The target is a DUF5666 domain-containing protein from the FCB group.

Target sequence: MILVSLLFTMCSDRDLRSVRPDRTRDADGIIKLYGNKRQGDWMLKGKVVQVNAAIVVEKLGKGSTVTVTGRETLTPILIHVQFAPTERRAASLQPGDLVTFKGICSGMNGSIRFESCISLGVSKPVERS

Starting minibinder: QRLDELLRSLYKEIAEVVRLQVRMRRKGKPSPGEYRRLMKLKRRTQRRMKRVRRLEEELNRNQ

The predicted pose of the binder on its target:
């Protein structure tokens, strides 16, 4: 147990921020690729992917995980984004925010999953008086 | 600016529609009323998406 925890912690210390993405696509493009699971997995699984223009749908758990969707598709198939523990900016994400993130795609199982994610930018709703 | 406001309003609406779709899929058997409400909302949102895209294209052409 302790040895596994130490190894996992050491792996999660890797900062993807300085890593060039293997792929860059809009959230809509990610969803379209996974219209065929085999094709999506061939293109993305195990890769570092930058995902642009993702709309936050829902925050999960303690706020380090969100689900996102694209701007042009209305589908219940979601992108599941698990942020790295070091990505503190994830806590301020709210439904309707537009986020660009980079993470490791772990494939599709109900949702299209990304892990060790970092935020690269957030566009928030305009505040009104 | 008006386009930014329309986009942010639209993104909130998209998030809401998608949340409703996920909830309904998780339930497995929505009532006929729930289904009709979701379909109306989806169609409205899709029309807004098309209008906002056209406005965006028009503004880009006028530059």
């Amino acid at each position: 147990m302790i040895l596994v925890s130490l190894l996992f912690t050491m792996c999660s210390d890797r900062d993807l921020r300085s890593v060039r993405p293997d792929r860059t696509r809009d959230a809509d493009g990610i969803i379209k690729l996974y219209g065929n699971k085999r094709q999506g997995d061939w293109m993305l699984k195990g890769k570092v992917v930058q995902v642009n223009a993702a709309i936050v749908v829902e925050k999960l758990g303690k706020g380090s995980t969100v689900t996102v969707t694209g701007r042009e598709t209305l589908t219940p198939i979601l992108i599941h984004v698990q942020f790295a523990p070091t990505e503190r900016r994830a806590a301020s994400l709210q439904p309707g925010d537009l986020v660009t993130f980079k993470g490791i795609c772990s494939g599709m199982n109900g949702s299209i999953r990304f892990e060790s994610c970092i935020s690269l930018g957030v566009s928030k709703p305009v505040e009104r008086s | 600016q008006r386009l930014d406001e329309l986009l942010r309003s639209l993104y909130k609406e998209i998030a809401e529609v998608v949340r409703l779709q996920v909830r309904m899929r998780r339930k497995g058997k929505p009532s006929p009323g729930e289904y009709r409400r979701l379909m109306k909302l989806k169609r409205r949102t899709q029309r807004r998406m098309k209008r906002v895209r056209r406005l965006e294209e028009e503004l880009n052409r006028n530059q």

All structures and binding outcomes described here were computed, not measured.

## Design 1: Y11R

Tyr11, on the binder's first helix, lay against the target's Ile55, Arg71 and Leu98. With Y11R, predicted affinity fell. The arginine kept Ile55 and Leu98 and hydrogen-bonded to Ser123 and the Lys124 backbone, but lost Arg71. In this setting, the new bonds apparently did not make up for the ring.

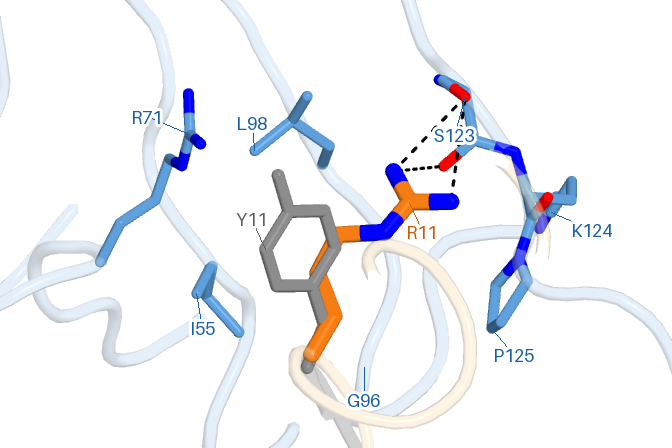
Y11R near target Ile55, Arg71, Leu98 and Ser123, with the old side chain gray, the new one orange and target residues blue. Only one of the repeated predictions is pictured each time, with dashes for its possible hydrogen bonds; only those that persist from model to model count as bonds in the text.

## Design 2: A15I

The binder's Ala15 only grazed target Ile55, Val56, Val57 and Gly96. A15I left predicted affinity about the same. Isoleucine reached Ile55, Val57 and Pro95, but binder Val18 and Arg19 stopped resting on Val57, so the gains and losses may have cancelled.

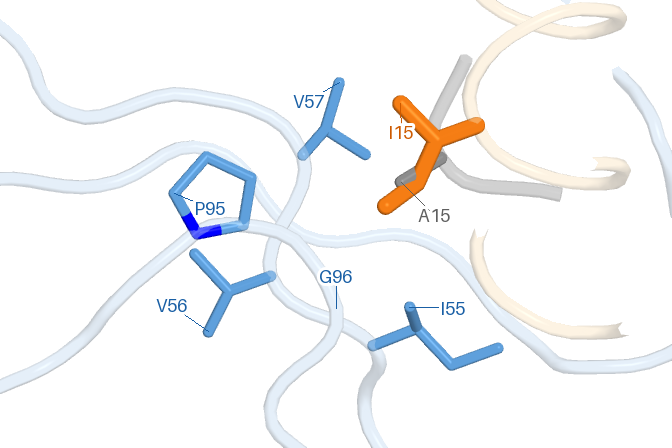
A15I beside target Ile55, Val57 and Pro95.

## Design 3: Y11E+I14E+Q21N

Binder Tyr11 and Ile14 shared the target's Ile55 and Arg71, while Gln21 hydrogen-bonded to the backbone of target Leu74. Y11E+I14E+Q21N was a far poorer predicted binder, and could not be placed reliably on the target. Burying carboxylates against a greasy surface is a plausible cause, though the mutations were not tested separately.

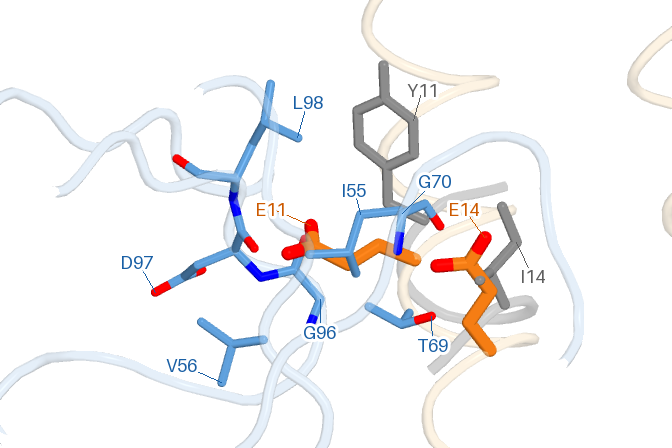
Y11E and I14E, overlaid on the template's pose, near target Ile55 and Leu98.

## Design 4: Q21L

Besides its hydrogen bond, binder Gln21 leaned on Thr75 and Pro76 in a target loop. Q21L was expected to make little difference. Leucine gave up the bond but still covered both residues, suggesting that a nonpolar side chain of similar reach could serve here.

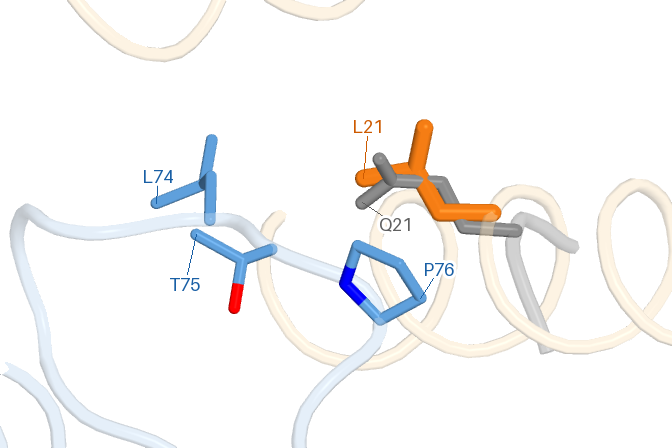
Q21L against target Leu74, Thr75 and Pro76.

## Design 5: I14V+R19L+V22A

In the first helix, Ile14 touched target Ile55, Arg71 and Leu74, Arg19 bonded to the Val57 backbone, and Val22 met Pro76 and Leu78. I14V+R19L+V22A was expected to be a weaker binder. Val14 lost Arg71, Leu19 traded the bond for contact with Glu58, and Ala22 had no lasting partner. Any of these losses could have contributed.

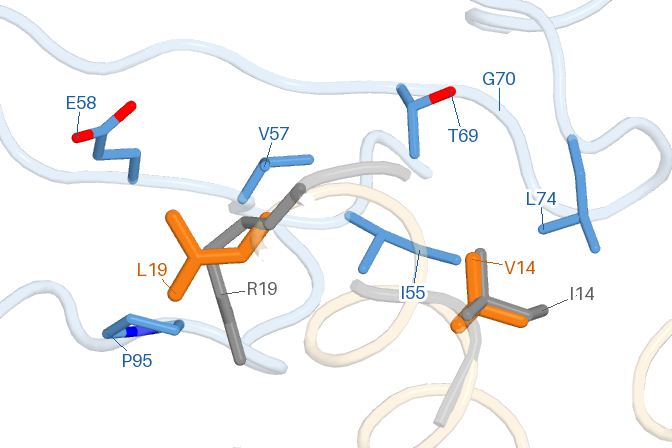
I14V and R19L near target Ile55, Val57, Glu58 and Leu74.

## Design 6: E5D+Y11F+R25Q

Binder Glu5 brushed target Arg128, Tyr11 sat on Ile55, Arg71 and Leu98, and Arg25 rested on Pro76. Predicted affinity held roughly level with E5D+Y11F+R25Q. Phe11 kept the tyrosine's partners and added Gly96, Gln25 stayed on Pro76, and binder Glu56 gained a salt bridge to Arg71. Neither the tyrosine hydroxyl nor the charge at 25 seemed essential.

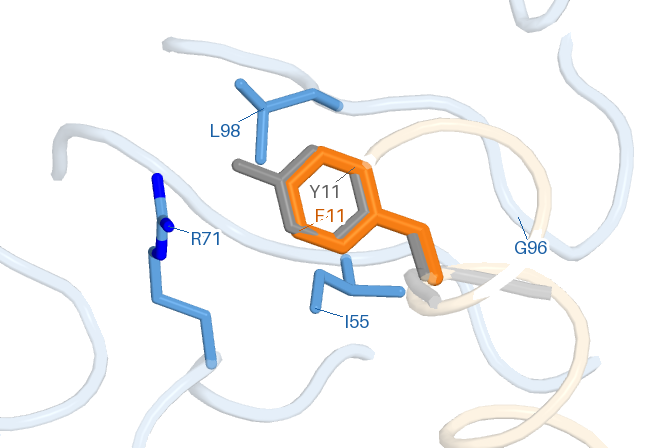
Y11F among target Ile55, Arg71, Gly96 and Leu98.

## Design 7: S9D+E13A+A15I

Binder Ser9 and Glu13 had no consistent contact with the target, and Ala15 only skimmed the area around Ile55 and Val57. S9D+E13A+A15I was a better predicted binder and became the template.

Ile15 settled against target Ile55, Val57 and Pro95, and binder Gln21 gained a hydrogen bond to the Thr75 backbone. Since A15I alone had been neutral, the gain presumably needed one or both of the other mutations. Asp9 and Ala13 stayed off the target, so any effect was probably indirect, perhaps through alanine's preference for helices.

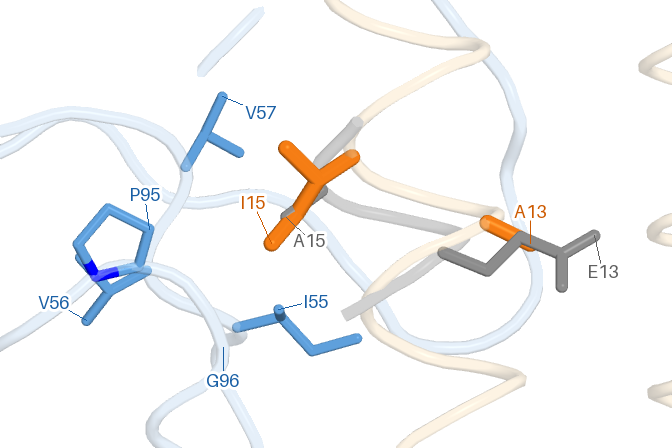
A15I and E13A, with target Ile55, Val57 and Pro95.

## Design 8: R19K

The binder's Arg19 donated a hydrogen bond to the backbone of target Val57. R19K was expected neither to help nor to hurt. Lysine lay against Val57 without that bond, so a long side chain alongside the strand may have been enough.

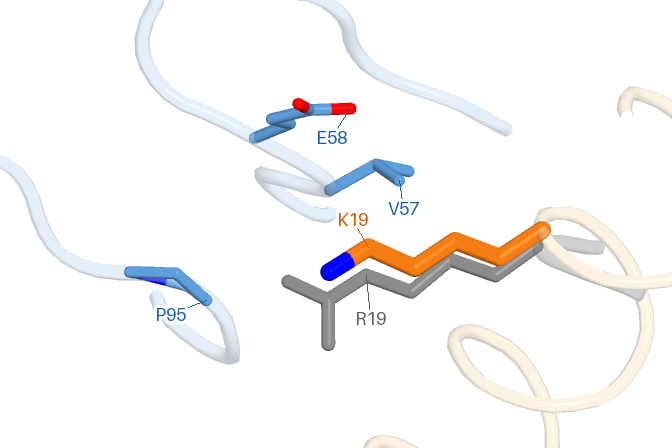
R19K near target Val57, Glu58 and Pro95.

## Design 9: Q21V

Binder Gln21 now bonded to the backbones of target Leu74 and Thr75 while touching Pro76. Predicted affinity dropped sharply with Q21V, and no dependable binding arrangement emerged. Leucine had been tolerated on the earlier template, so lost hydrogen bonding may not be the whole explanation. Valine is also shorter, and its branching next to the backbone suits helices less well.

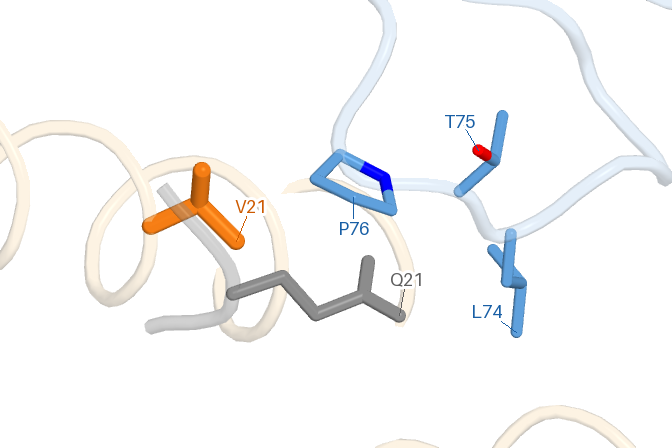
Q21V beside target Leu74, Thr75 and Pro76.

## Design 10: V18I+M49F+E56R

Binder Val18 touched target Leu78. On the second helix, Met49 met target Glu72 and Leu74, and Glu56 formed a salt bridge with Arg71. V18I+M49F+E56R was expected to hurt badly, and the model found no convincing complex. Arg56 would replace an attraction with a repulsion, and the bulkier residues might crowd the interface, but their effects could not be separated.

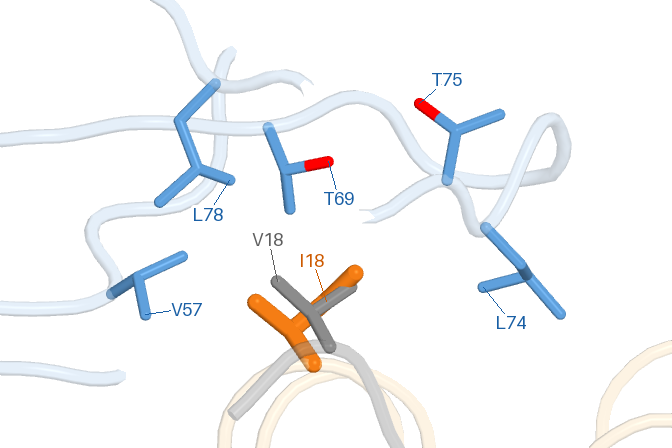
V18I near target Val57, Leu74 and Leu78.

## Design 11: I15L

The binder's Ile15 nestled against target Ile55, Val57 and Pro95. I15L was a much poorer predicted binder. Leucine lost Ile55, and farther away binder Gln21 lost its Thr75 bond, Val22 left Pro76 and Met49 left Leu74. Because the small alanine had been workable here, leucine's shape may have nudged the whole binder out of position.

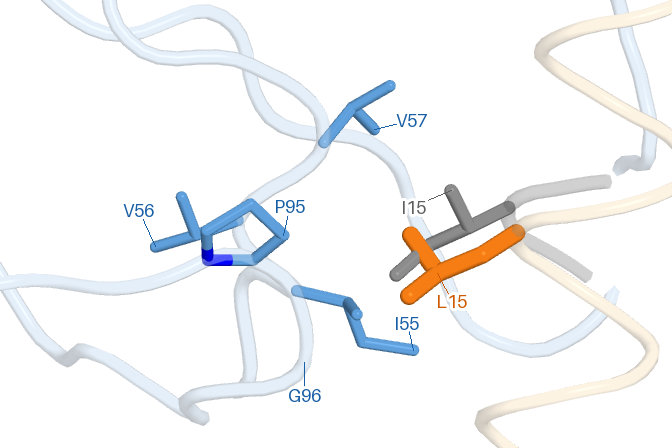
I15L against target Ile55, Val57 and Pro95.

## Design 12: D4Y+Y11P+R25N

Binder Asp4 was just within reach of target Pro125, Tyr11 touched Ile55, Arg71, Leu98 and Pro125, and Arg25 lay on Pro76. With D4Y+Y11P+R25N, predicted affinity fell steeply. Tyr4 found Val126 and Asn25 kept Pro76, but Pro11 touched only Gly96. Proline, which also disrupts helices, was the likeliest cause, though it was not tested alone.

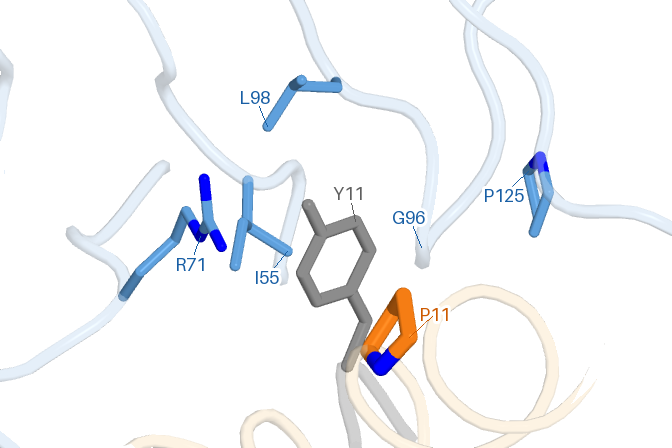
Y11P near target Ile55, Arg71, Gly96, Leu98 and Pro125.

## Design 13: Y11R

Binder Tyr11 still spanned target Ile55, Arg71, Leu98 and Pro125 when Y11R was tried again, now alongside Asp9, Ala13 and Ile15. This design was expected to be a stronger binder, and it became the template.

Arg11 lay along Ile55, Leu98 and Pro125 and hydrogen-bonded to the Gly96 backbone, whereas in design 1 it had bonded to Ser123 and Lys124. The intervening mutations may have positioned it to combine nonpolar contact with a more useful bond. A mutation's value can depend on its surroundings.

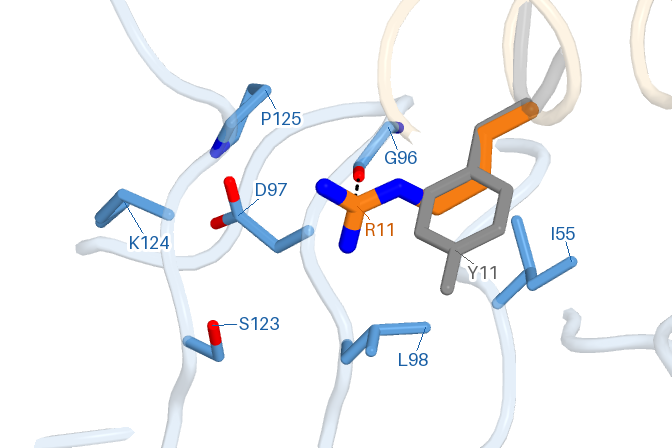
Y11R among target Ile55, Gly96, Leu98 and Pro125.

## Design 14: V17F

Val17 of the binder sat against the target's Leu74. V17F was expected to be a much weaker binder. Phenylalanine still touched Leu74, but binder Gln21 lost its bond to that residue, Arg11 left Pro125 and Arg8 left Val126. The ring was probably too bulky and displaced the helix.

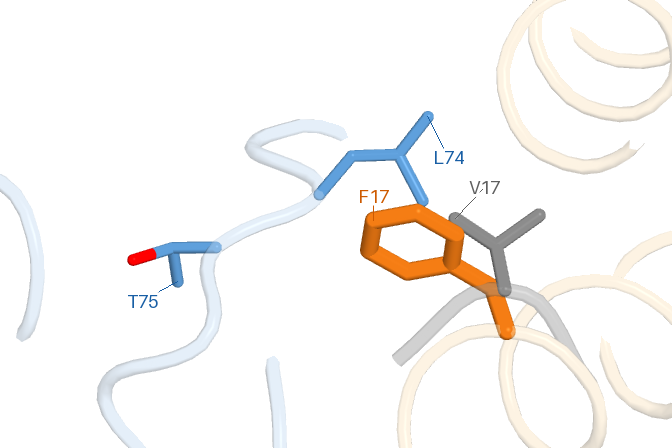
V17F beside target Leu74 and Thr75.

## Design 15: R11K

Binder Arg11 combined its bond to target Gly96 with contacts to Ile55, Leu98 and Pro125. R11K made for a far poorer predicted binder. Lysine kept the bond and Ile55 but lost Leu98 and Pro125, while binder Arg8 came off Pro125 and Val126. Positive charge was apparently not enough, and arginine's broad, flat tip may cover this surface more as an aromatic ring does.

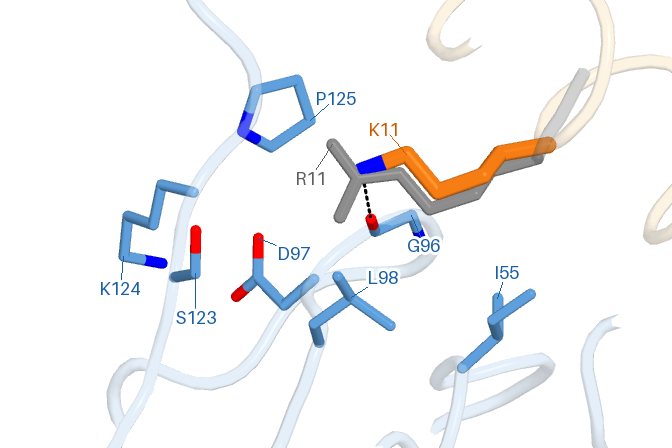
R11K near target Ile55, Gly96, Leu98 and Pro125.

## Design 16: R11V+I14E+T45I

Binder Arg11 occupied the target's Ile55 and Leu98 patch, Ile14 touched Arg71 and Leu74, and Thr45 met Leu74 from the second helix. Predicted affinity plunged with R11V+I14E+T45I, leaving the binder's placement uncertain. As in design 3, position 11 shrank and a charge replaced Ile14. Either could be responsible, and Ile45 could not be judged separately.

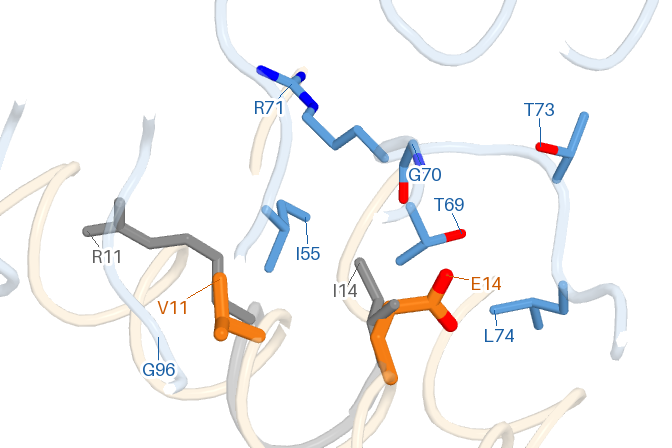
R11V and I14E, overlaid on the template's pose, near target Ile55, Arg71 and Leu74.

## Design 17: E5K+L7Y+D9N

Near the binder's N-terminus, Glu5 lightly touched target Val126 and Ser129, Leu7 brushed Arg71, and Asp9 brushed Arg128. E5K+L7Y+D9N was expected to hurt considerably. Tyr7 reached Pro125, but binder Asp4 lost Val126 and Arg8 lost both Pro125 and Val126. The new ring may have displaced them, or the added positive charge may have been unwelcome near Arg128.

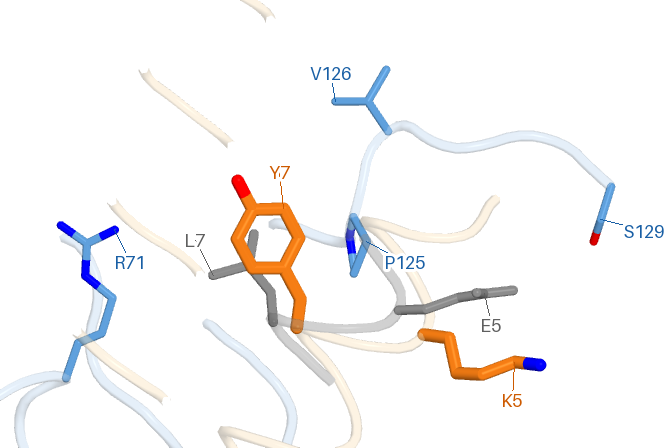
L7Y and E5K near target Arg71, Pro125, Val126 and Ser129.

## Design 18: L7M+R8L+M49T

Binder Leu7 grazed target Arg71, and Met49 touched Glu72 and Leu74. Arg8 lay on Pro125 and Val126, close to the like-charged Arg128. L7M+R8L+M49T was a much poorer predicted binder. Leu8 kept only Pro125, Thr49 shifted to bond with the Arg71 backbone, and binder Gln21 lost its Thr75 bond. Removing the charge clash and forming new hydrogen bonds apparently did not offset the lost packing.

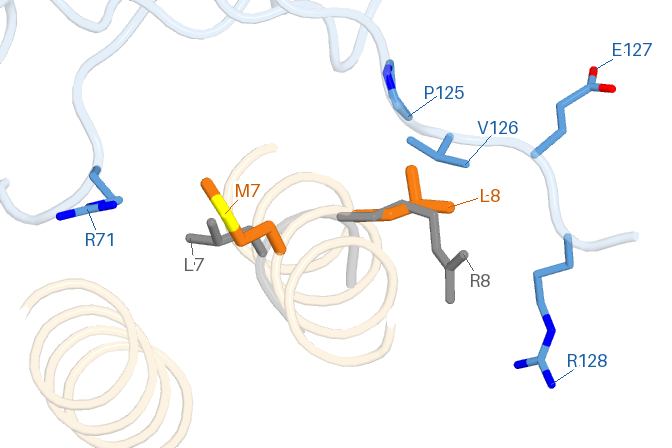
R8L and L7M near target Arg71, Pro125, Val126 and Arg128.

## Design 19: D4E

The binder's Asp4 rested on target Val126. D4E left predicted affinity essentially unchanged. Glutamate made the same contact, suggesting room for either length at this edge of the interface.

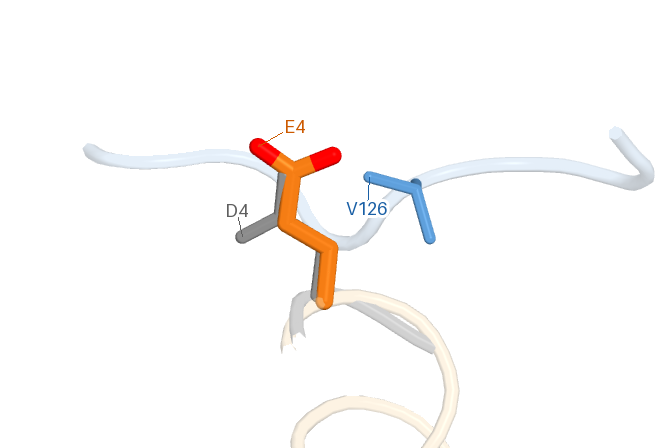
D4E next to target Val126.

## What the target wants

The best predicted binder was design 13, which carried S9D+Y11R+E13A+A15I and had a confidently modelled interface.

Final sequence: QRLDELLRDLRKAIIEVVRLQVRMRRKGKPSPGEYRRLMKLKRRTQRRMKRVRRLEEELNRNQ

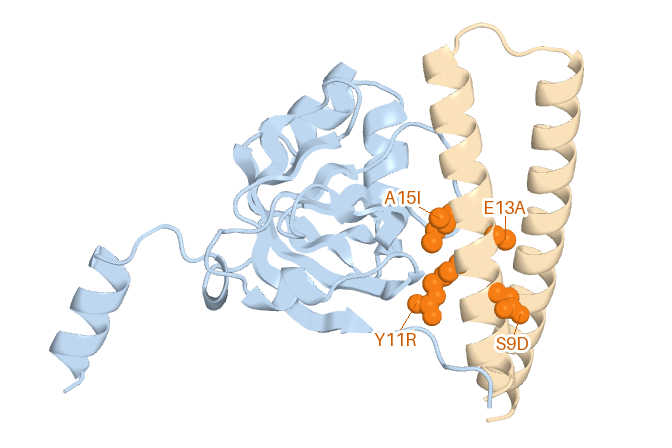
The final complex, with the target pale blue, the binder pale orange and the mutated side chains as orange spheres.

The predictions favor a first helix fitted closely to the target's nonpolar surface. Binder position 11 needs a large side chain over Ile55 and Leu98. Tyrosine served, as did phenylalanine in a combined design, and arginine bonded to Gly96 did better once Asp9, Ala13 and Ile15 were present. At 15, isoleucine fits against Ile55, Val57 and Pro95.

Around the target's Leu74 to Leu78 loop, the predictions favor keeping compact nonpolar residues at binder positions 14, 17, 18 and 22, though only 17 was tested alone. Position 21 needs reach, and glutamine also supplies backbone hydrogen bonds. From the second helix, Lys42, Thr45 and Met49 flank target Leu74, and Glu56 pairs with Arg71. Binder Arg8 on target Pro125 and Val126 also looks worth keeping, while positions 4 and 19 accept conservative swaps.

The predictions argue against lysine at 11, leucine at 15, phenylalanine at 17 and valine at 21. Less certainly, because they came with other mutations, they discourage proline or short side chains at 11, a negative charge at 14 and charge reversal at 56.